The binder covered a patch of short helices and neighbouring loops on the HP (headpiece) domain of human villin-like protein, a surface that mixes charged side chains with aromatic rings. The binder was an antibody Fv, and each candidate was compared with the reference, meaning the best design up to that point. All structures and shifts in binding were computed, not measured.

The target sequence: ATINGGLRREQLMHQAVEDLPEGVDPARREFYLSDSDFQDIFGKSKEEFYSMATWRQRQEKKQLGFF

The starting design: VH: EVQLVESGGGLVQPGGSLRLSCAASGFTFSKFAMNWVRQAPGKGLEWVGEIERYKGEDTTHYAESVKGRFTISRDDSKNSLYLQMNSLKTEDTAVYYCARSHSNMPGYSDAESGLGPWGQGTTVTVSS VL: DIVMTQTPLSLSVTPGQPASISCKSSQSLLDDNGLQYLNWVLQKPGQSPQRLIYEASNRASGVPDRFSGSGSGTDFTLKISRVEAEDVGVYYCMQDWDLPTFGQGTKLEIK

The two are predicted to dock like this:
């Protein structure tokens, strides 16, 4: 993953879909975090997160403000 | 091309056991949750269970109708999904399909969500 | 479990005519990002199920544009603008908001 392509958590968390940065896919806004921010926020790597069931992914995103 | 192939179906008496396999190819098997879905003769589709990776472990979920009798497992080194069926009943008679869960990870699956692809199915007949 | 209710359960259609199938869920399938966790699956005679529509309205790869999905929240509709002989089979709605569940299926036949 490219660290330089990561968006700041403030640009993604708790934002209405229309307020997300241009080019962000709302269905997976959390993907646009840097790998290090993702690990810090979700407590797991992107790879580990996306290996979980999709309903569990949704629960965590809701709890963390990425839903 | 993603392929799923079920095997291990057959005729078994009530109270018996059977183990089904699903061989996967064409994708990184270990990165996907996997499902079993069944279809009794002349009936609709019924989800049986799911296996996912959670907190570093394989975690399973089951429909109430099979809980306690069926066990889903997987072997990532063999790209294989399994369904151990114990204490079989006549109402377990069905075609059993394996199906892949969608992944939201870019590059792992198509943009198309839901269950898919599906295997061709393997037939289990439970009768005296 | 989320209950999915389809109507009608059986449909007999003259070739070239439209068809419509309704699916209702026992709870909303719409998330805050605007995604709808509603899918349509087709099982043709003698075949395994195949993806038809995902996220309520998106056609899966290879699905003709005569198929369309619509609806929001709890009420969803699958439409076929002009039924062809190859469209026979059983159509299921399926939710993946939580552990997957299917509607009862709608059998489409040509009369």
């Amino acid at each position: 993953a490219t660290i330089n392509g990561g968006l700041r958590r403030e640009q993604l968390m708790h934002q209405a879909v229309e307020d997300l940065p241009e080019g962000v896919d709302p269905a997976r806004r959390e993907f646009y975090l840097s790998d290090s921010d993702f690990q810090d926020i979700f407590g797991k790597s992107k790879e580990e997160f996306y290996s979980m069931a999709t309903w569990r992914q949704r629960q965590e995103k809701k709890q963390l403000g990425f839903f | 091309e993603v392929q799923l192939v079920e095997s291990g179906g057959g005729l078994v008496q009530p109270g018996g056991s059977l183990r089904l396999s699903c061989a996967a190819s064409g994708f990184t098997f270990s990165k996907f949750a996997m499902n079993w879905v069944r279809q009794a003769p002349g009936k609709g589709l019924e989800w049986v269970g799911e296996i996912e990776r959670y907190k570093g472990e394989d975690t399973t979920h089951y429909a109430e109708s099979v809980k306690g009798r069926f066990t889903i497992s997987r072997d990532d080194s063999k790209n294989s999904l399994y369904l151990q069926m114990n204490s079989l009943k006549t109402e377990d008679t069905a075609v059993y399909y394996c199906a892949r869960s969608h992944s939201n990870m870019p590059g792992y699956s198509d943009a198309e969500s839901g269950l898919g692809p599906w295997g061709q199915g393997t037939t289990v007949t439970v009768s005296s | 479990d989320i209950v999915m209710t389809q109507t009608p359960l059986s449909l007999s259609v003259t070739p070239g005519q439209p068809a419509s199938i309704s699916c209702k869920s026992s709870q909303s399938l719409l998330d805050d990002n605007g995604l709808q966790y509603l899918n349509w699956v087709l099982q043709k005679p003698g075949q395994s199920p195949q993806r038809l529509i995902y996220e309520a309205s998106n056609r899966a790869s290879g699905v003709p544009d005569r198929f369309s999905g619509s609806g929001s929240g709890t009420d969803f509709t699958l439409k076929i603008s002009r039924v062809e002989a190859e469209d026979v089979g059983v159509y299921y709605c399926m939710q993946d908001w939580d552990l997957p569940t299917f509607g009862q299926g709608t059998k489409l036949e040509i009369k």

Binder residues carry H: or L: for the heavy or light chain, and target residues have no prefix. Numbering runs sequentially along each chain.

With H:N104D + L:D31Y + L:D98W, predicted binding stayed about where it was. In CDR-H3, H:Asp104 kept the asparagine's backbone hydrogen bond to Arg28 and its contact with Tyr50, but lost the bond to Gln57. L:Tyr31 added bonds to the backbone of Arg58 and Phe67, and L:Trp98 settled against Trp55. Meanwhile, L:Asn33 lost its bonds to Pro26 and Arg29, so gains and losses may have cancelled. The starting design remained the reference.

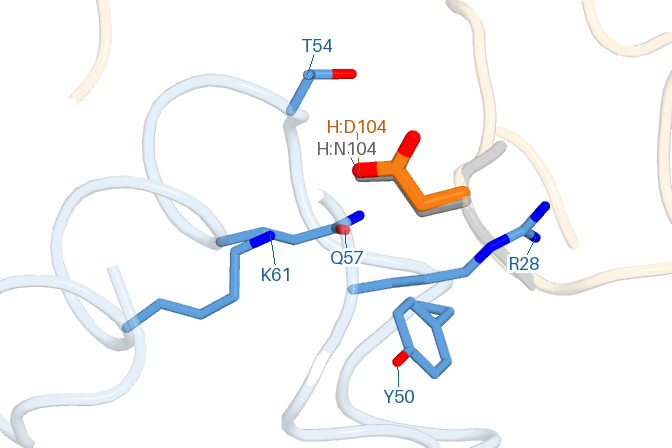
H:N104D near Arg28, Tyr50 and Gln57, with the old side chain in gray, the new one in orange and target residues in blue. Dashes in these pictures mark polar contacts in a single prediction; the text follows the consensus of the predictions, so the two can differ.

Modelled binding improved with H:K31N + H:S101T + H:M105R. In CDR-H1, H:Asn31 gave up the lysine's salt bridge to Glu47 and gained a backbone hydrogen bond to Ser51. H:Thr101 just reached Thr54, whereas the serine had made no lasting contact. H:Arg105 lay against Phe31 and Tyr50 as the methionine had. No single change could be credited, and all three went into the new reference.

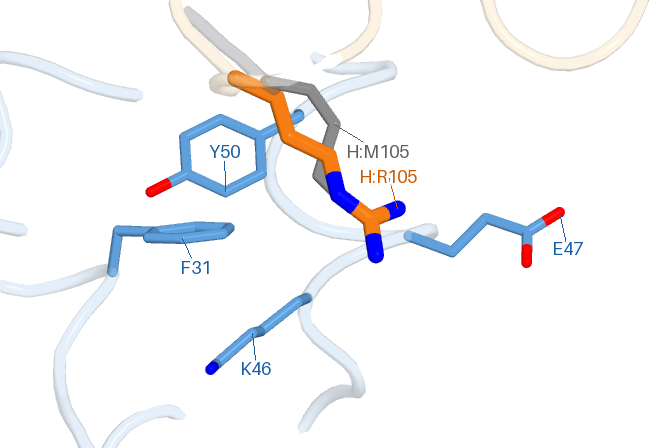
H:M105R beside Phe31, Lys46, Glu47 and Tyr50.

The predicted effect of H:N104G + L:L35A was slightly stronger binding. Glycine lost the asparagine's side-chain contacts with Arg28 and Tyr50 but kept the backbone bond to Arg28, and neighbouring H:Ser103 gained one of its own. A more flexible loop may have presented its backbone better. In CDR-L1, alanine still touched Ala27 as leucine had. Both changes were carried forward.

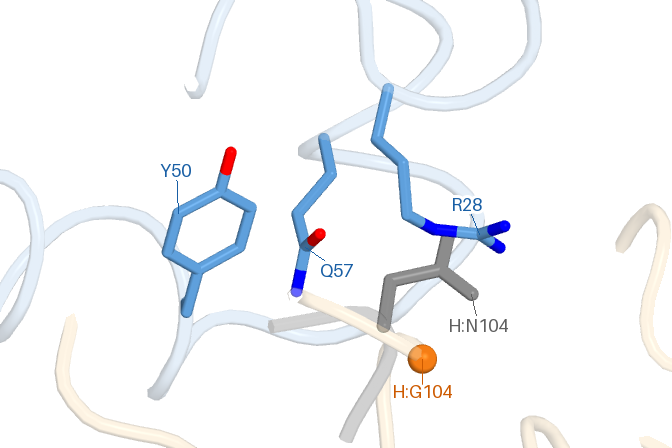
H:N104G with Arg28, Tyr50 and Gln57.

The H:N31Y + L:N33F candidate was computed to engage the target far less strongly than the reference did. H:Asn31 had only grazed the surface, but L:Asn33 had nestled against Pro26 and Phe67 while hydrogen bonding to Arg29 and the backbone of Phe66. A phenylalanine side chain cannot make those bonds, which is one plausible cause. The new complex could not be placed reliably, however, and either bulky ring might have been responsible.

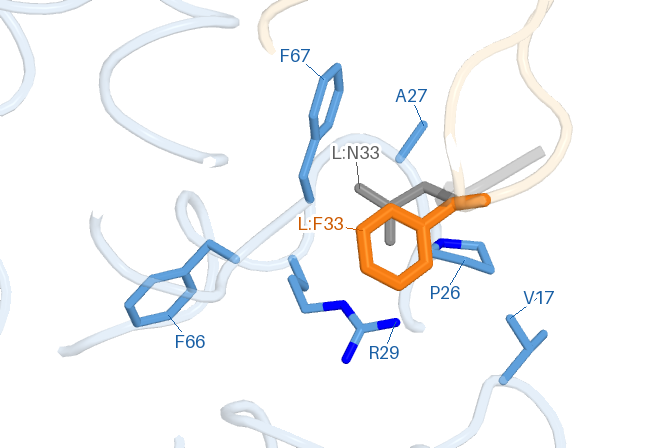
L:N33F among Pro26, Arg29, Phe66 and Phe67.

Modelling suggested that H:R53T + L:W97Y severely hindered recognition of the target. In CDR-H2, H:Thr53 lost the backbone-to-backbone bond that the arginine had made with Ser51. In CDR-L3, L:Tyr97 kept the tryptophan's contacts with Arg58 and even added a hydrogen bond. But the binder shifted, and H:Glu52 no longer rested against Ala53 and Arg56, a disturbance that may have outweighed the new bond.

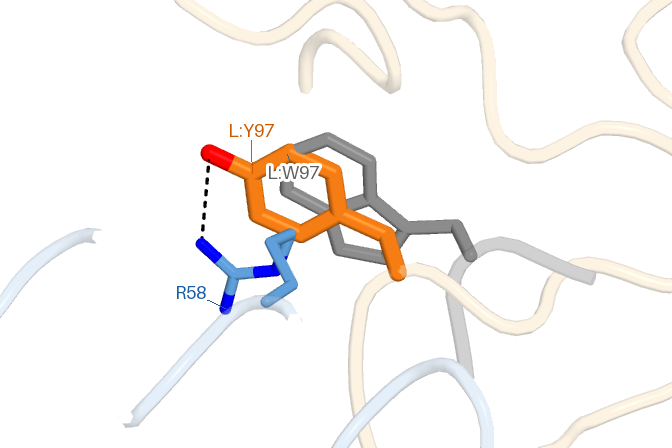
L:W97Y next to Arg58.

H:S103I + H:R105I was a probable wash in the prediction. H:Ile103 traded the serine's backbone bond to Arg28 and its contact with Tyr50 for simple packing against Arg28. H:Ile105 touched Arg28 and Phe31 instead of Phe31 and Tyr50, while H:Pro106 left Arg28 and Phe31 for Asp25. The loop seemed to have found an equivalent arrangement, and the reference stood.

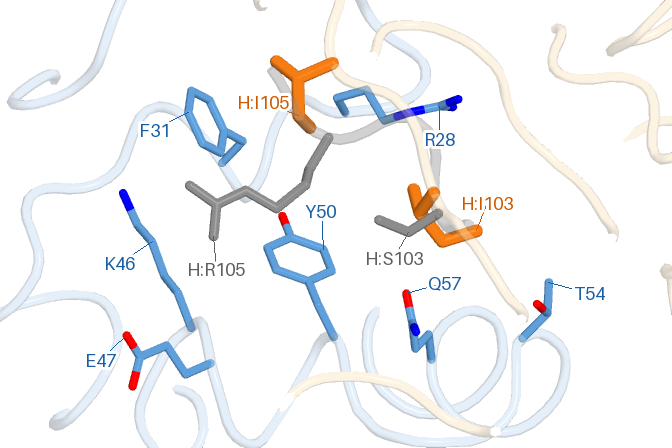
H:S103I + H:R105I near Arg28, Phe31 and Tyr50.

When it came to H:E52H + H:R53T, predicted binding got much worse. H:Glu52 had formed a salt bridge with Arg56, bonded to the backbone of Ala53 and leaned on Met52, while H:Arg53 had paired its backbone with Ser51. Histidine lacks the negative charge that complements Arg56, which could explain the drop. With no trustworthy structure for this candidate, and H:R53T also present, that remained an inference.

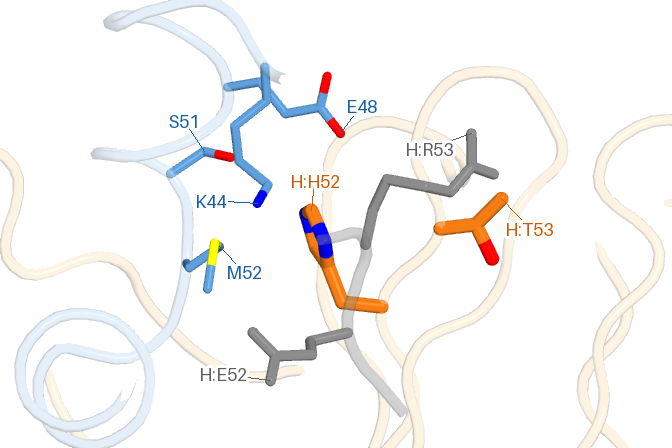
H:E52H + H:R53T near Lys44, Glu48, Ser51 and Met52, with the old binder overlaid on the new pose.

Computed binding deteriorated sharply with H:E52I + L:W97Q. The glutamate had held Arg56 by charge, and the tryptophan had offered Arg58 a broad aromatic face, a surface that arginine often favors. Isoleucine cannot form a salt bridge and glutamine has no ring, so both holds were probably weakened. The modelling gave no dependable arrangement in which to check this.

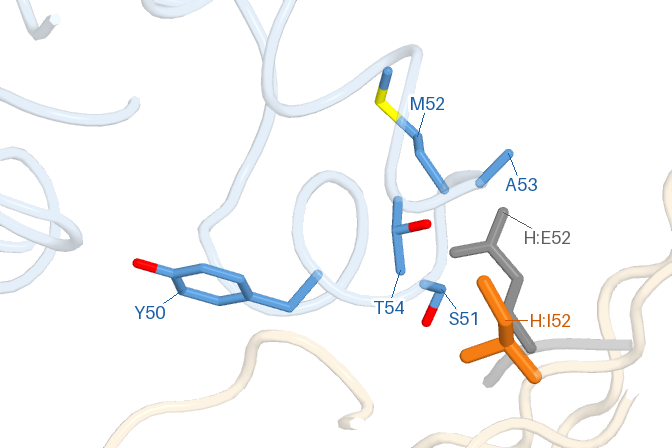
H:E52I near Tyr50, Ser51, Met52, Ala53 and Thr54, with the old binder overlaid on the new pose.

The expected effect of H:R105M + L:A35L was stronger binding. Both changes restored starting residues, and their partners stayed the same: Phe31 and Tyr50 for H:Met105, and Ala27 for L:Leu35. Uncharged methionine may suit the aromatic pair, and leucine may cover Ala27 more fully, but the contacts alone did not explain the gain. This candidate became the reference.

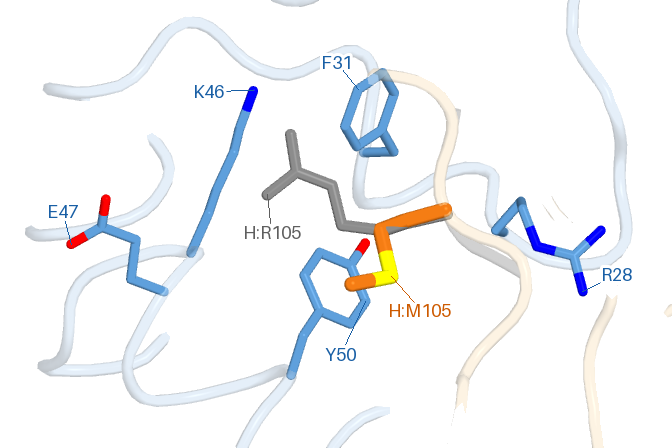
H:R105M with Arg28, Phe31, Lys46 and Tyr50.

The H:T101Q + H:G104N candidate was predicted to engage the target about as strongly as the reference did. Where threonine had only brushed Thr54, the longer glutamine hydrogen bonded to it and to the backbone of Met52. H:Asn104 regained side-chain contacts with Arg28 and Tyr50. Against that, H:Arg53 and H:Ser103 lost their backbone bonds to Ser51 and Arg28 respectively, perhaps evening the balance. Neither change was kept.

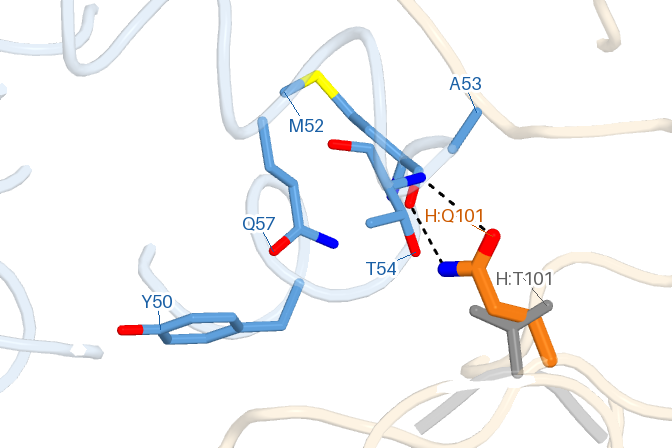
H:T101Q beside Met52, Ala53 and Thr54.

The model indicated that L:E55W + L:W97D greatly impaired recognition. In CDR-L2, L:Glu55 had formed a salt bridge with Arg28, and the tryptophan replacing it lay against Ala27 instead. H:Ser103 also lost its grip on Arg28, Tyr50 and Gln57. L:Asp97 stayed on Arg58 and added a salt bridge, but that apparently could not make up for the missing ring, the disruption around Arg28, or both.

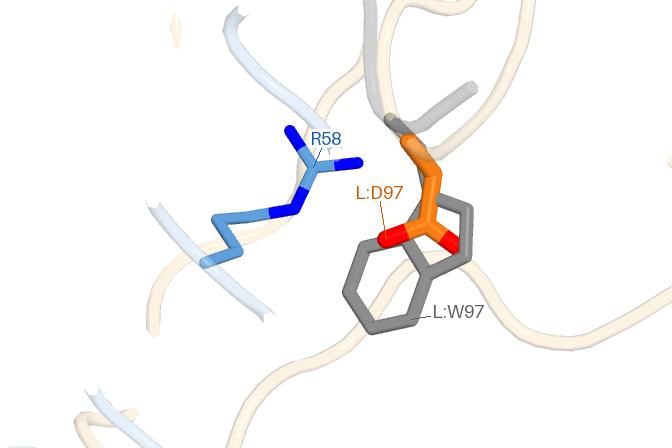
L:W97D next to Arg58.

H:T101Q + H:M105N came out of the modelling as a likely draw. H:Gln101 again turned a faint touch on Thr54 into hydrogen bonding, and the smaller, polar H:Asn105 still reached Phe31 and Tyr50. Elsewhere, H:Ser103 came off Tyr50 and L:Asn33 lost its bond to Pro26, possibly offsetting the gains. The reference was unchanged.

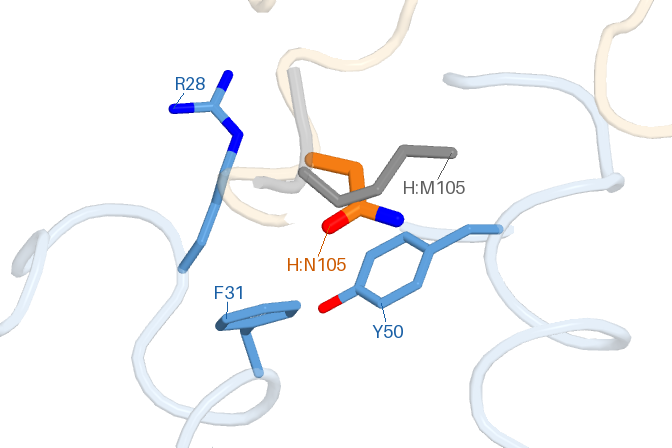
H:M105N with Arg28, Phe31 and Tyr50.

As for H:M105Y + L:Q36N, predicted binding hardly moved. Tyrosine kept the methionine's contacts with Phe31 and Tyr50 and extended to Lys46, suggesting that this spot had room for a ring. Neither L:Gln36 nor the asparagine replacing it touched the target consistently. These changes were not carried forward.

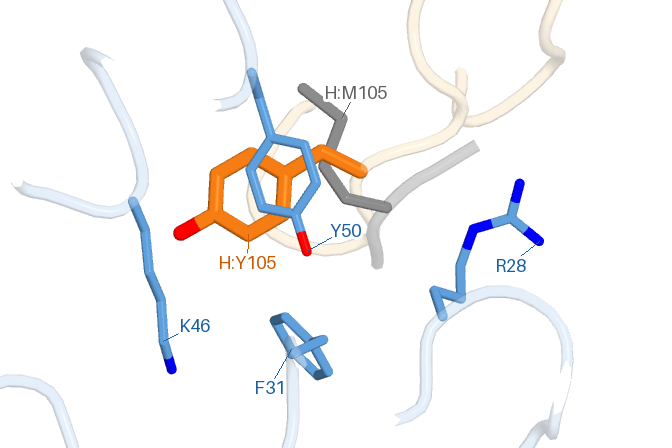
H:M105Y among Arg28, Phe31, Lys46 and Tyr50.

Modelled binding held roughly steady with H:N31I + H:G104N + H:M105N. H:Ile31 sat against Glu47 and Ser51, which the asparagine had merely skimmed. H:Asn104 exchanged the glycine's bond to Arg28 for bonds to Gln57 and the backbone of Tyr50, while H:Asn105 kept Tyr50 but lost Phe31. CDR-H1 gained contacts around Ser51 and Met52 as H:Glu52 shed some, so the interface looked redistributed. The reference stayed in place.

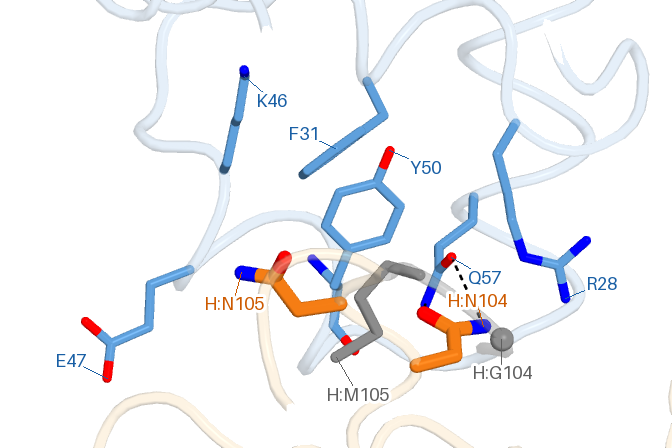
H:G104N + H:M105N near Arg28, Phe31, Tyr50 and Gln57.

The computed effect of H:D110E + H:A111S + H:S113N was much weaker binding. This stretch of CDR-H3 had scarcely met the target, with only H:Ser113 grazing Arg28. Afterwards, H:Ser111 hydrogen bonded to Arg28, H:Asn113 remained marginal and H:Glu110 made no stable contact. Farther away, CDR-H2 lost packing on Met52 through H:Glu52 and on Arg56 through H:Tyr54. An indirect effect of loop shape was possible, but the contacts did not account for so large a drop.

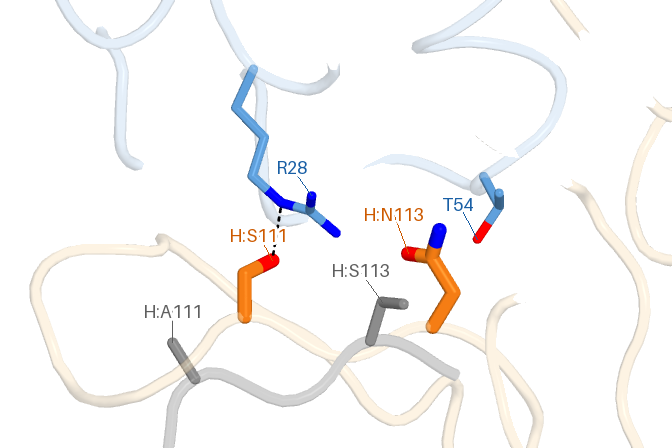
H:A111S + H:S113N beside Arg28 and Thr54.

The best design overall was the reference established by H:R105M + L:A35L. It differed from the start only by H:K31N + H:S101T + H:N104G, and it was predicted to bind far better. None of those three was tested alone, so the credit belonged to the set.

Its sequence: VH: EVQLVESGGGLVQPGGSLRLSCAASGFTFSNFAMNWVRQAPGKGLEWVGEIERYKGEDTTHYAESVKGRFTISRDDSKNSLYLQMNSLKTEDTAVYYCARTHSGMPGYSDAESGLGPWGQGTTVTVSS VL: DIVMTQTPLSLSVTPGQPASISCKSSQSLLDDNGLQYLNWVLQKPGQSPQRLIYEASNRASGVPDRFSGSGSGTDFTLKISRVEAEDVGVYYCMQDWDLPTFGQGTKLEIK

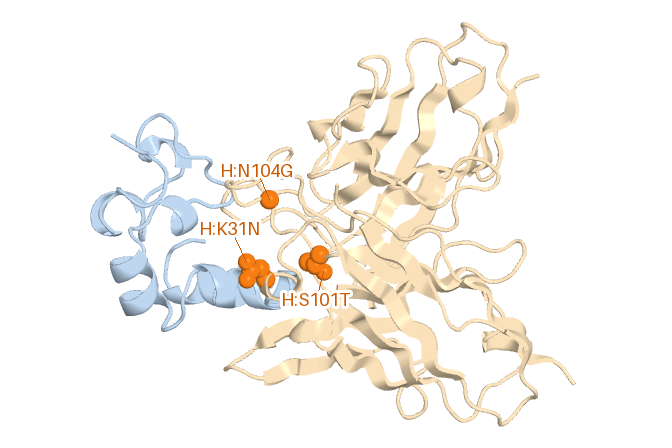
The whole final complex, with the target in pale blue, the binder in pale orange and the side chains that differ from the start as orange spheres.

The predictions favored a binder that gave the target's arginines suitable partners. That meant acidic side chains at H:Glu52 for Arg56 and L:Glu55 for Arg28, a large aromatic ring at L:Trp97 for Arg58, and a small hydrogen-bonding amide at L:Asn33 for Arg29 and the nearby loop backbone. Every candidate that replaced one of these, or H:Arg53 opposite Ser51, fared far worse, though always with a second change alongside.

Around those positions, the favored design placed H:Tyr54 against Met52 and Arg56, and a leucine at L:35 over Ala27. In CDR-H3, the small H:Ser103 and H:Gly104 offered their backbones to Arg28, while H:Met105 and H:Pro106 covered Phe31. There was some latitude here, since candidates with glutamine at H:101, asparagine at H:104, or asparagine or tyrosine at H:105 came out about level.

The predictions argued against giving up the arginines' partners, and against altering H:Asp110, H:Ala111 and H:Ser113 together, however little they touched the target. Extra hydrogen bonds or salt bridges were no guarantee of better predicted binding when established contacts were lost along the way.